Mutations in a minibinder against a DUF4157 domain-containing protein from Tropicibacter naphthalenivorans

Target sequence: MRFLINKPIILFAFLAACSQTPPELSAQDLALVASPPPEVLARIDAQAPAFLAAMNAAEAVALGQGRPLTAAETAQARAVGVQRPEMVRVWVTSKFPGDTPGFSFRQVGGLTTGYAIHVRPKLADAPWLLVHELRHVAQIEEMGREPFVRRYLTEQILLKGQLIPLERDAIARSEAVLGESSPDYAF

Starting binder sequence, 65 residues: MKKSFPVIVYIFGFGGEDNPDIFEKLEEVRKAHREGRSVYAEINIADFTPEERKLFDEVMDEIWD

A model of the two together, with the target as the first chain:
Amino acid sequence: MRFLINKPIILFAFLAACSQTPPELSAQDLALVASPPPEVLARIDAQAPAFLAAMNAAEAVALGQGRPLTAAETAQARAVGVQRPEMVRVWVTSKFPGDTPGFSFRQVGGLTTGYAIHVRPKLADAPWLLVHELRHVAQIEEMGREPFVRRYLTEQILLKGQLIPLERDAIARSEAVLGESSPDYAF
Amino acid sequence: MKKSFPVIVYIFGFGGEDNPDIFEKLEEVRKAHREGRSVYAEINIADFTPEERKLFDEVMDEIWD
């Protein structure tokens, strides 16, 4: 692994004395995500409706239960690209959606469902999590809800065993906002 | 440091024929949690066998409950 510490790109990887940078995605993998085979498209068609329904239901509840962003959080949201931070609600809760085909929301510590963000109570004071989820708000604003879900599932199916591009983007953008001085982020 | 440095354990999506060692990886997540570390896992469950899914569910229950 010859390029980790000698390049400006290190800003996308959280650095400790012993770096834990995920391997680069190959050009072949990225091309596959950009143009998925028909059998993958069929799997996405089968999985996306339940995923979208779970997101919509979870958002509806969380928008009524969550708090707005603080001024500082609003500035962080804008820095990661959120266009309408006033719409964001953060709900600290253990009530995450149940399983959908191919995905379990039980595995995540935070969940963005549009403008609503669920945060597990044990991570309520983890600023790295909230800024990460705010980047997902921005991704949804940029792509639209259904295209985002379909892309997330595409990446999960085609790149199993790898950190997917949408998550790499959220990590890199949130780390840029939070700065390099925090050793609390190790991957 | 205000707080001891957490180790965030990144777990690739594992399961089914293409994902050996899922049991070992899930046990690593559980161990990190029991040691008081913050854990992050990103696991594609689409191809999990029933045995892999059972362990996954047990580990997730422990982490978040």

The binder meets the target with two strands, its second helix and nearby loops. The first strand lies beside target Gly161 to Leu163, while the second strand and the helix meet target Asp99 to Gly109. The effects described here, like the structures, come from computation rather than experiment. All mutations are in the binder, and each contact names the binder residue first.

1. Ile43Val shortens a second-strand residue whose backbone hydrogen-bonds to target Gln107, and Ala46Met enlarges a loop residue that grazes Arg43 and Gly102. In this variant, predicted recognition of the target is essentially intact. The binder shifts, Val43 keeps the bond and Met46 reaches target Gln47. A backbone bond probably depends little on its side chain. Neither mutation is kept.

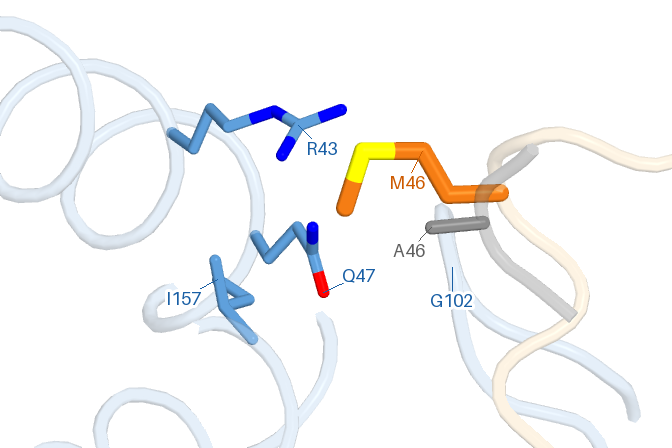
Ala46Met near target Arg43, Gln47 and Gly102, with the old side chain gray, the new one orange and target residues blue. Here and below, any dashes link polar atoms that lie close in one sampled model; the text goes by what most predictions agree on, which may be fewer bonds.

2. Ala41Val enlarges a second-strand residue that only brushes target Gln107. The model suggests that it enhances recognition. Val41 rests against Gln107, and binder Ile8 gains a backbone bond to Asp184 and contact with Tyr185. Valine suits strands and probably fills a small gap, seating the sheet better. This becomes the working design.

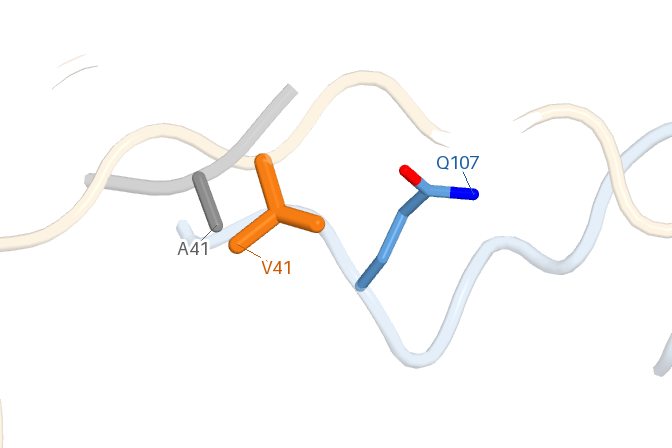
Ala41Val beside target Gln107.

3. Tyr10Phe removes a hydroxyl from a first-strand residue that contacts target Leu163, Ile171 and Phe187 and bonds to the Ala186 backbone. Ile45Val shortens a loop residue lying against Asp99 and Gly102 to Ser104. If both go ahead, the working design is predicted to remain the better binder. Phe10 merely grazes Ala186, Val45 covers less of the target loop, and Ile8 loses its bond to Ala186. Either mutation could account for the looser fit, and both are dropped.

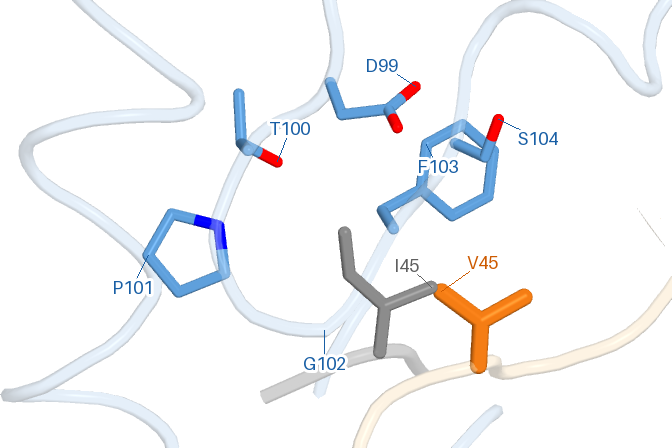
Ile45Val beside target Asp99 to Ser104.

4. Phe12Tyr alters a first-strand ring lying against target Gly161 to Leu163 and Phe187, and Tyr40Asp removes a second-strand ring touching His132. Should both be adopted, the target is expected to be held about equally tightly. In a shifted pose, Tyr12 loses Phe187 and Asp40 hydrogen-bonds to the Gly109 backbone. The new bond may offset the lost packing. The working design is unchanged.

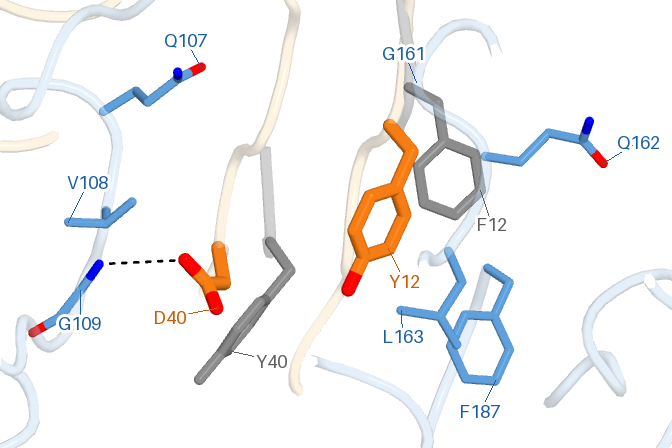
Phe12Tyr and Tyr40Asp with target Gln107 to Gly109, Gly161 to Leu163 and Phe187.

5. Tyr10Phe, at the contact with target Leu163, Ile171 and Phe187, is paired with His33Asp, where the first helix skims Lys122. As a result, predicted affinity holds. Asp33 forms a salt bridge with Lys122, but the binder moves, bringing Phe10 against Ser104 and Gln107 and breaking the backbone bonds from Ile8 to Asp184 and Ala186. Gains and losses appear to cancel, and neither mutation is retained.

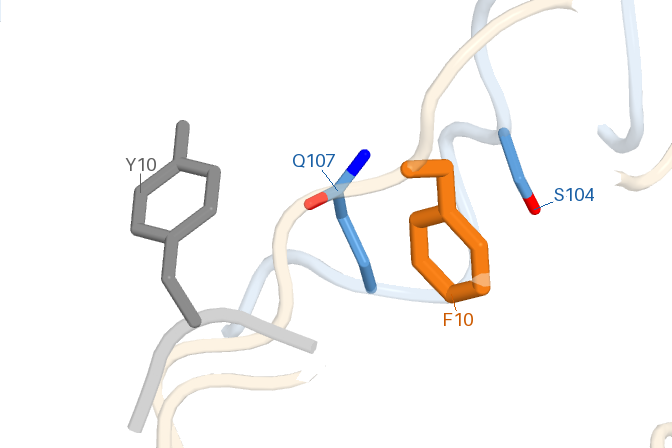
Tyr10Phe near target Ser104 and Gln107, with the old binder laid onto the new pose.

6. This round combines Phe5Met, Asp18Tyr, His33Trp and Tyr40Asn. The original residues rest against target Trp128 (Phe5) and His132 (Tyr40), or graze Lys160 (Asp18) and Lys122 (His33). In the variant, predicted recognition is poorer. The pose shifts: Met5 meets Pro183 and Trp33 meets Lys122, while Tyr18 and Asn40 have no lasting partner. Binder Ile8 and Tyr10 lose backbone bonds to Asp184 and Ala186, a plausible cause. All four are discarded.

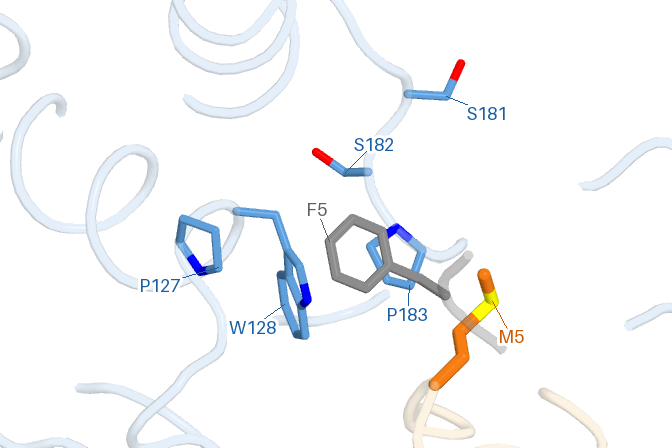
Phe5Met near target Trp128 and Ser181 to Pro183.

7. Pro6Val and Asn19Ala change loop residues with little or no target contact. In the second helix, Arg53Ala removes a salt-bridge partner of target Asp99, and Met60Lys replaces a residue lying against Arg106 and Gln107. The model suggests that together they severely hinder recognition. No reliable complex emerges. Losing the bridge and placing a positive charge beside Arg106 may both contribute, and the set is rejected.

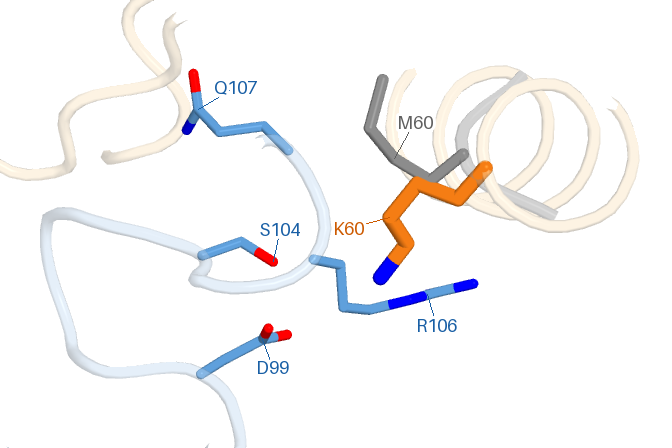
Met60Lys near target Arg106 and Gln107, with the variant laid onto the earlier pose.

8. Phe5Ile removes the loop's ring from target Trp128, and Asp18Glu lengthens the acid that grazes Lys160. If they go ahead, the working design is expected to stay the better binder. Ile5 only brushes Asp184, Glu18 makes no persistent contact, and binder Phe12 loses Gly161 and Gln162. Nothing seems to replace the lost ring contact, and neither mutation is kept.

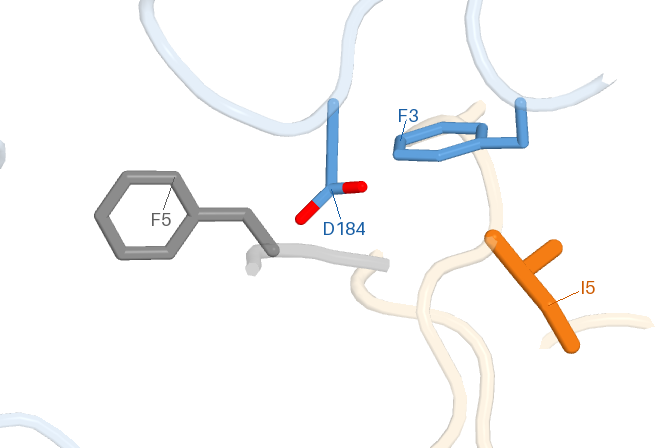
Phe5Ile near target Asp184, with the old binder laid onto the new pose.

9. Tyr10Phe and Phe12Tyr alter the rings on target Leu163 and Phe187, Ser38Pro changes a loop residue grazing Trp128, and Tyr40Asp removes the ring at His132. Should all four be adopted, the target is predicted to be held more tightly. Phe10 contacts Phe187, Tyr12 contacts Gly161, Asp40 bonds to the Gly109 backbone, and binder Trp64 gains a bond to the Gln107 backbone. Pro38, the only previously untried change, has no stable partner but might stiffen its loop. The contacts do not clearly explain the gain. All four enter the working design.

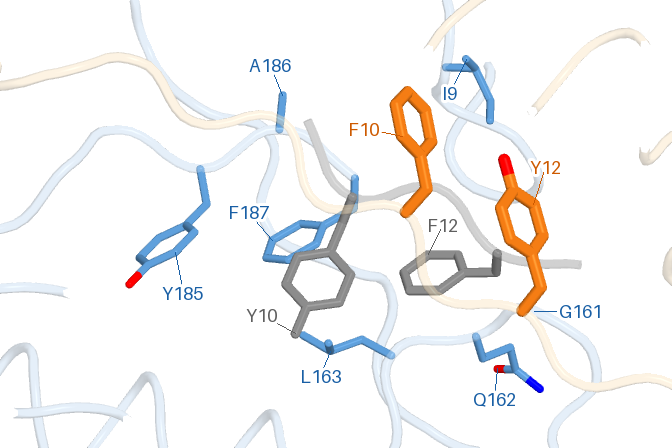
Phe12Tyr and Tyr10Phe with target Gly161 to Leu163 and Tyr185 to Phe187.

10. Pro6Gln and Ile11Phe affect residues with little or no target contact, and Ile45Val shortens the side chain on target Gly102 to Ser104. Trp64Tyr shrinks a second-helix ring that bonds to the Arg106 and Gln107 backbones and contacts Val108, Gly109, Arg120, Lys122 and Leu123. As a result, predicted affinity decreases sharply. The model cannot place the binder with confidence. Tyrosine probably cannot reproduce the tryptophan's broad contact, although no mutation is isolated. The set is dropped.

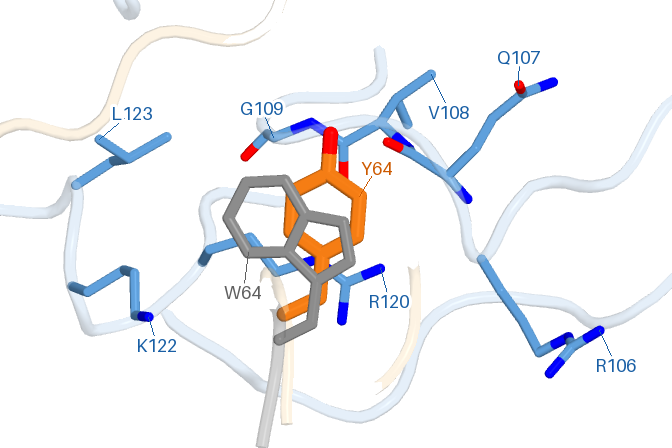
Trp64Tyr among target Arg106 to Gly109, Arg120, Lys122 and Leu123, with the variant laid onto the earlier pose.

11. Gly13His adds bulk where the first strand skims target Gln156, Lys160 and Gly161, and Ile45Ser puts a small polar group at Gly102 to Ser104. Phe56Leu removes a second-helix ring from Ser104 and Gln107, and Asp57Tyr removes the salt-bridge partner of Arg106. In this variant, predicted recognition is much poorer. No dependable binding arrangement is found, probably because several contacts are weakened at once. None is carried forward.

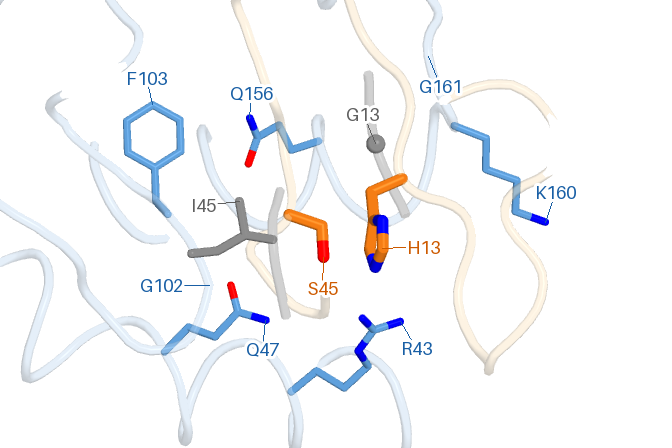
Ile45Ser and Gly13His near target Gly102, Phe103, Gln156, Lys160 and Gly161, with the variant laid onto the earlier pose.

12. Gly13Pro alone changes the strand glycine that skims target Gln156, Lys160 and Gly161. The model suggests that it hinders recognition. Pro13 grazes only Gly161, although binder Pro6 gains contact with Trp128. Proline restricts the backbone and lacks an amide hydrogen, so it may distort the strand. Gly13 stays.

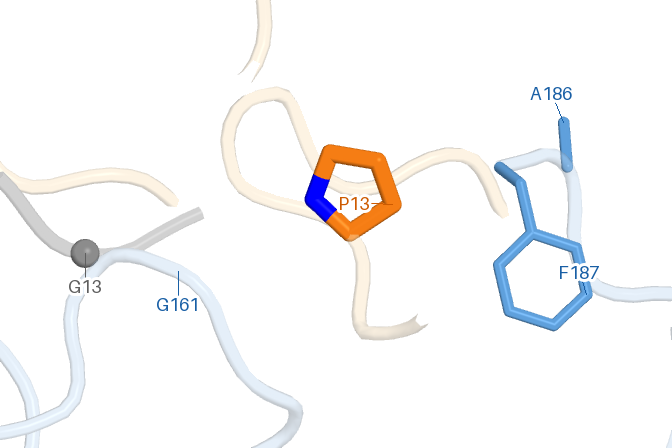
Gly13Pro near target Gly161, Ala186 and Phe187, with the old binder laid onto the new pose.

13. Ile11Glu charges a strand residue with no stable target contact, and Asp18Glu lengthens an acid now salt-bridged to target Lys160. Asp40Asn and Val41His alter the residues meeting Gly109 and Gln107. If these go ahead, the working design is predicted to remain by far the better binder. The binder shifts, Glu11 brushes Gly161 and Gln162, and the other three lose their partners. Binder Trp64 also loses its bond to Gln107. Even conservative changes seem able to upset this fit, and all are rejected.

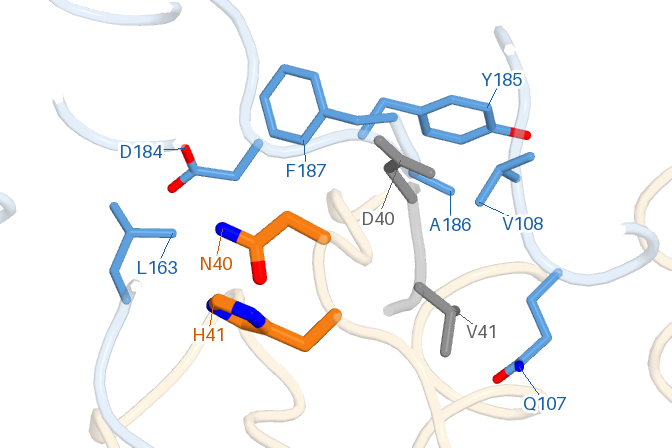
Asp40Asn and Val41His with target Gln107, Val108, Leu163 and Asp184 to Phe187.

14. Asp18Trp and Arg53Tyr put aromatic rings in place of the residues salt-bridged to target Lys160 and Asp99, respectively. Should both be adopted, the target is expected to be held far more weakly. The model gives no trustworthy complex. Neutral rings cannot replace either charge pair, a likely reason. Neither is kept.

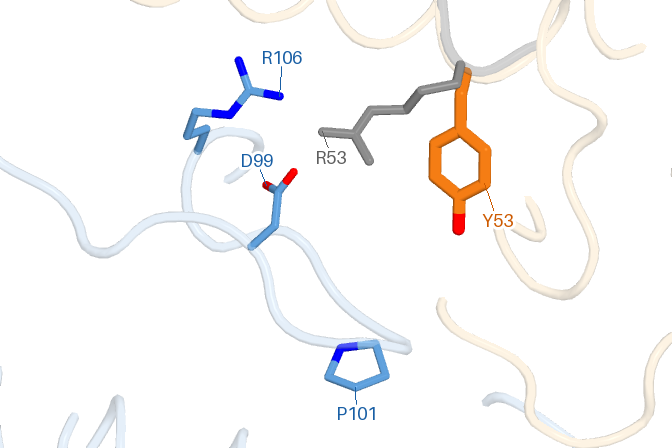
Arg53Tyr near target Asp99, Pro101 and Arg106, with the variant laid onto the earlier pose.

15. Phe5Lys replaces the ring on target Trp128. Glu42Lys reverses the charge of a second-strand residue that hydrogen-bonds to Tyr152 and lies against the like-charged Glu167. As a result, predicted affinity increases. Lys5 forms a salt bridge with Asp184 and bonds to the Ser182 backbone, while Lys42 pairs with Glu167 and contacts Val108. Turning repulsion into attraction probably helps, and lysine offers Asp184 a charge that methionine and isoleucine could not. The two effects are not separated, and both mutations join the working design.

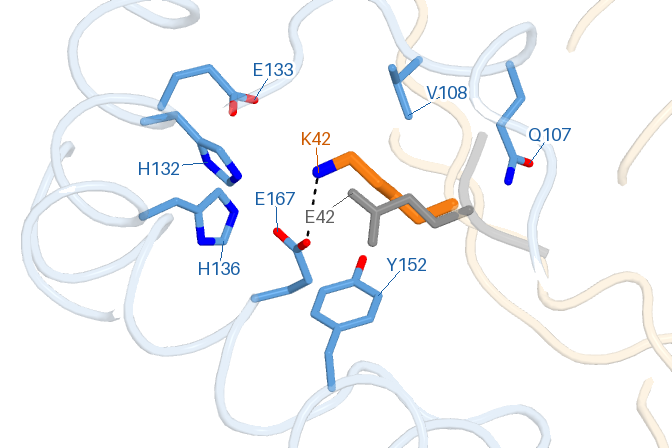
Glu42Lys among target Val108, Glu133, Tyr152 and Glu167.

16. Phe14Pro removes a first-strand ring from target Gln156, Ile157 and Lys160, and Ile45Val shortens the side chain on Asp99 and Gly102 to Ser104. In this variant, predicted recognition is poorer. Pro14 merely grazes Lys160, and Val45 keeps only Phe103, losing its backbone bond to Gly102. Both smaller residues probably leave surface uncovered, and both are discarded.

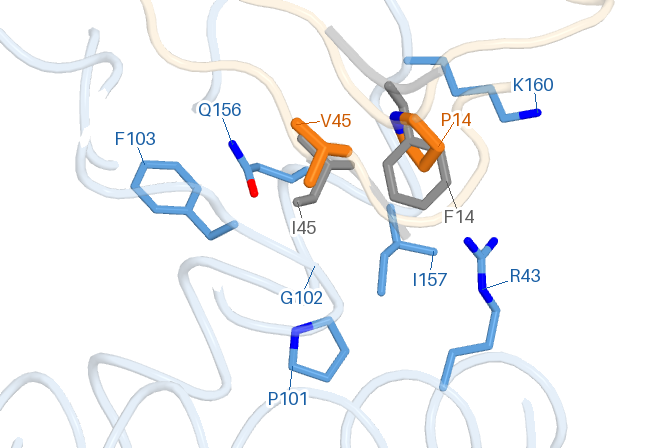
Ile45Val and Phe14Pro near target Gly102, Phe103, Gln156, Ile157 and Lys160.

The best design is that of round 15, carrying Phe5Lys, Tyr10Phe, Phe12Tyr, Ser38Pro, Tyr40Asp, Ala41Val and Glu42Lys. It is predicted to bind far better than the starting design, with a confidently modelled interface.

Final binder sequence: MKKSKPVIVFIYGFGGEDNPDIFEKLEEVRKAHREGRPVDVKINIADFTPEERKLFDEVMDEIWD

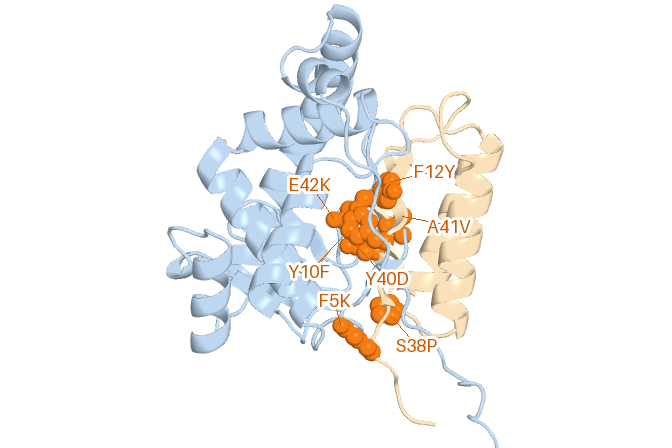
The final complex, with the target pale blue, the binder pale orange and side chains that differ from the start as orange spheres.

The predictions favor a binder whose backbone pairs with target Asp184 and Ala186 through positions 6, 8 and 10, with aromatic rings at 10, 12 and 14 covering Leu163, Ile171, Phe187 and Ile157. Across the site, they favor Val41, Ile45, Phe56, Met60 and Trp64 against target Asp99 to Gly109, with Asp40 bonding to Gly109. They also favor complementary charges: Lys5, Lys42 and Arg53 opposite target Asp184, Glu167 and Asp99, and Asp18, Asp47 and Asp57 opposite target Lys160, Arg43 and Arg106. They disfavor proline in the first strand, smaller residues at 45 or 64, and replacement of Asp18 or Arg53. Only Ala41Val and Gly13Pro are tested alone, so the other preferences rest on combined mutations and modelled contacts.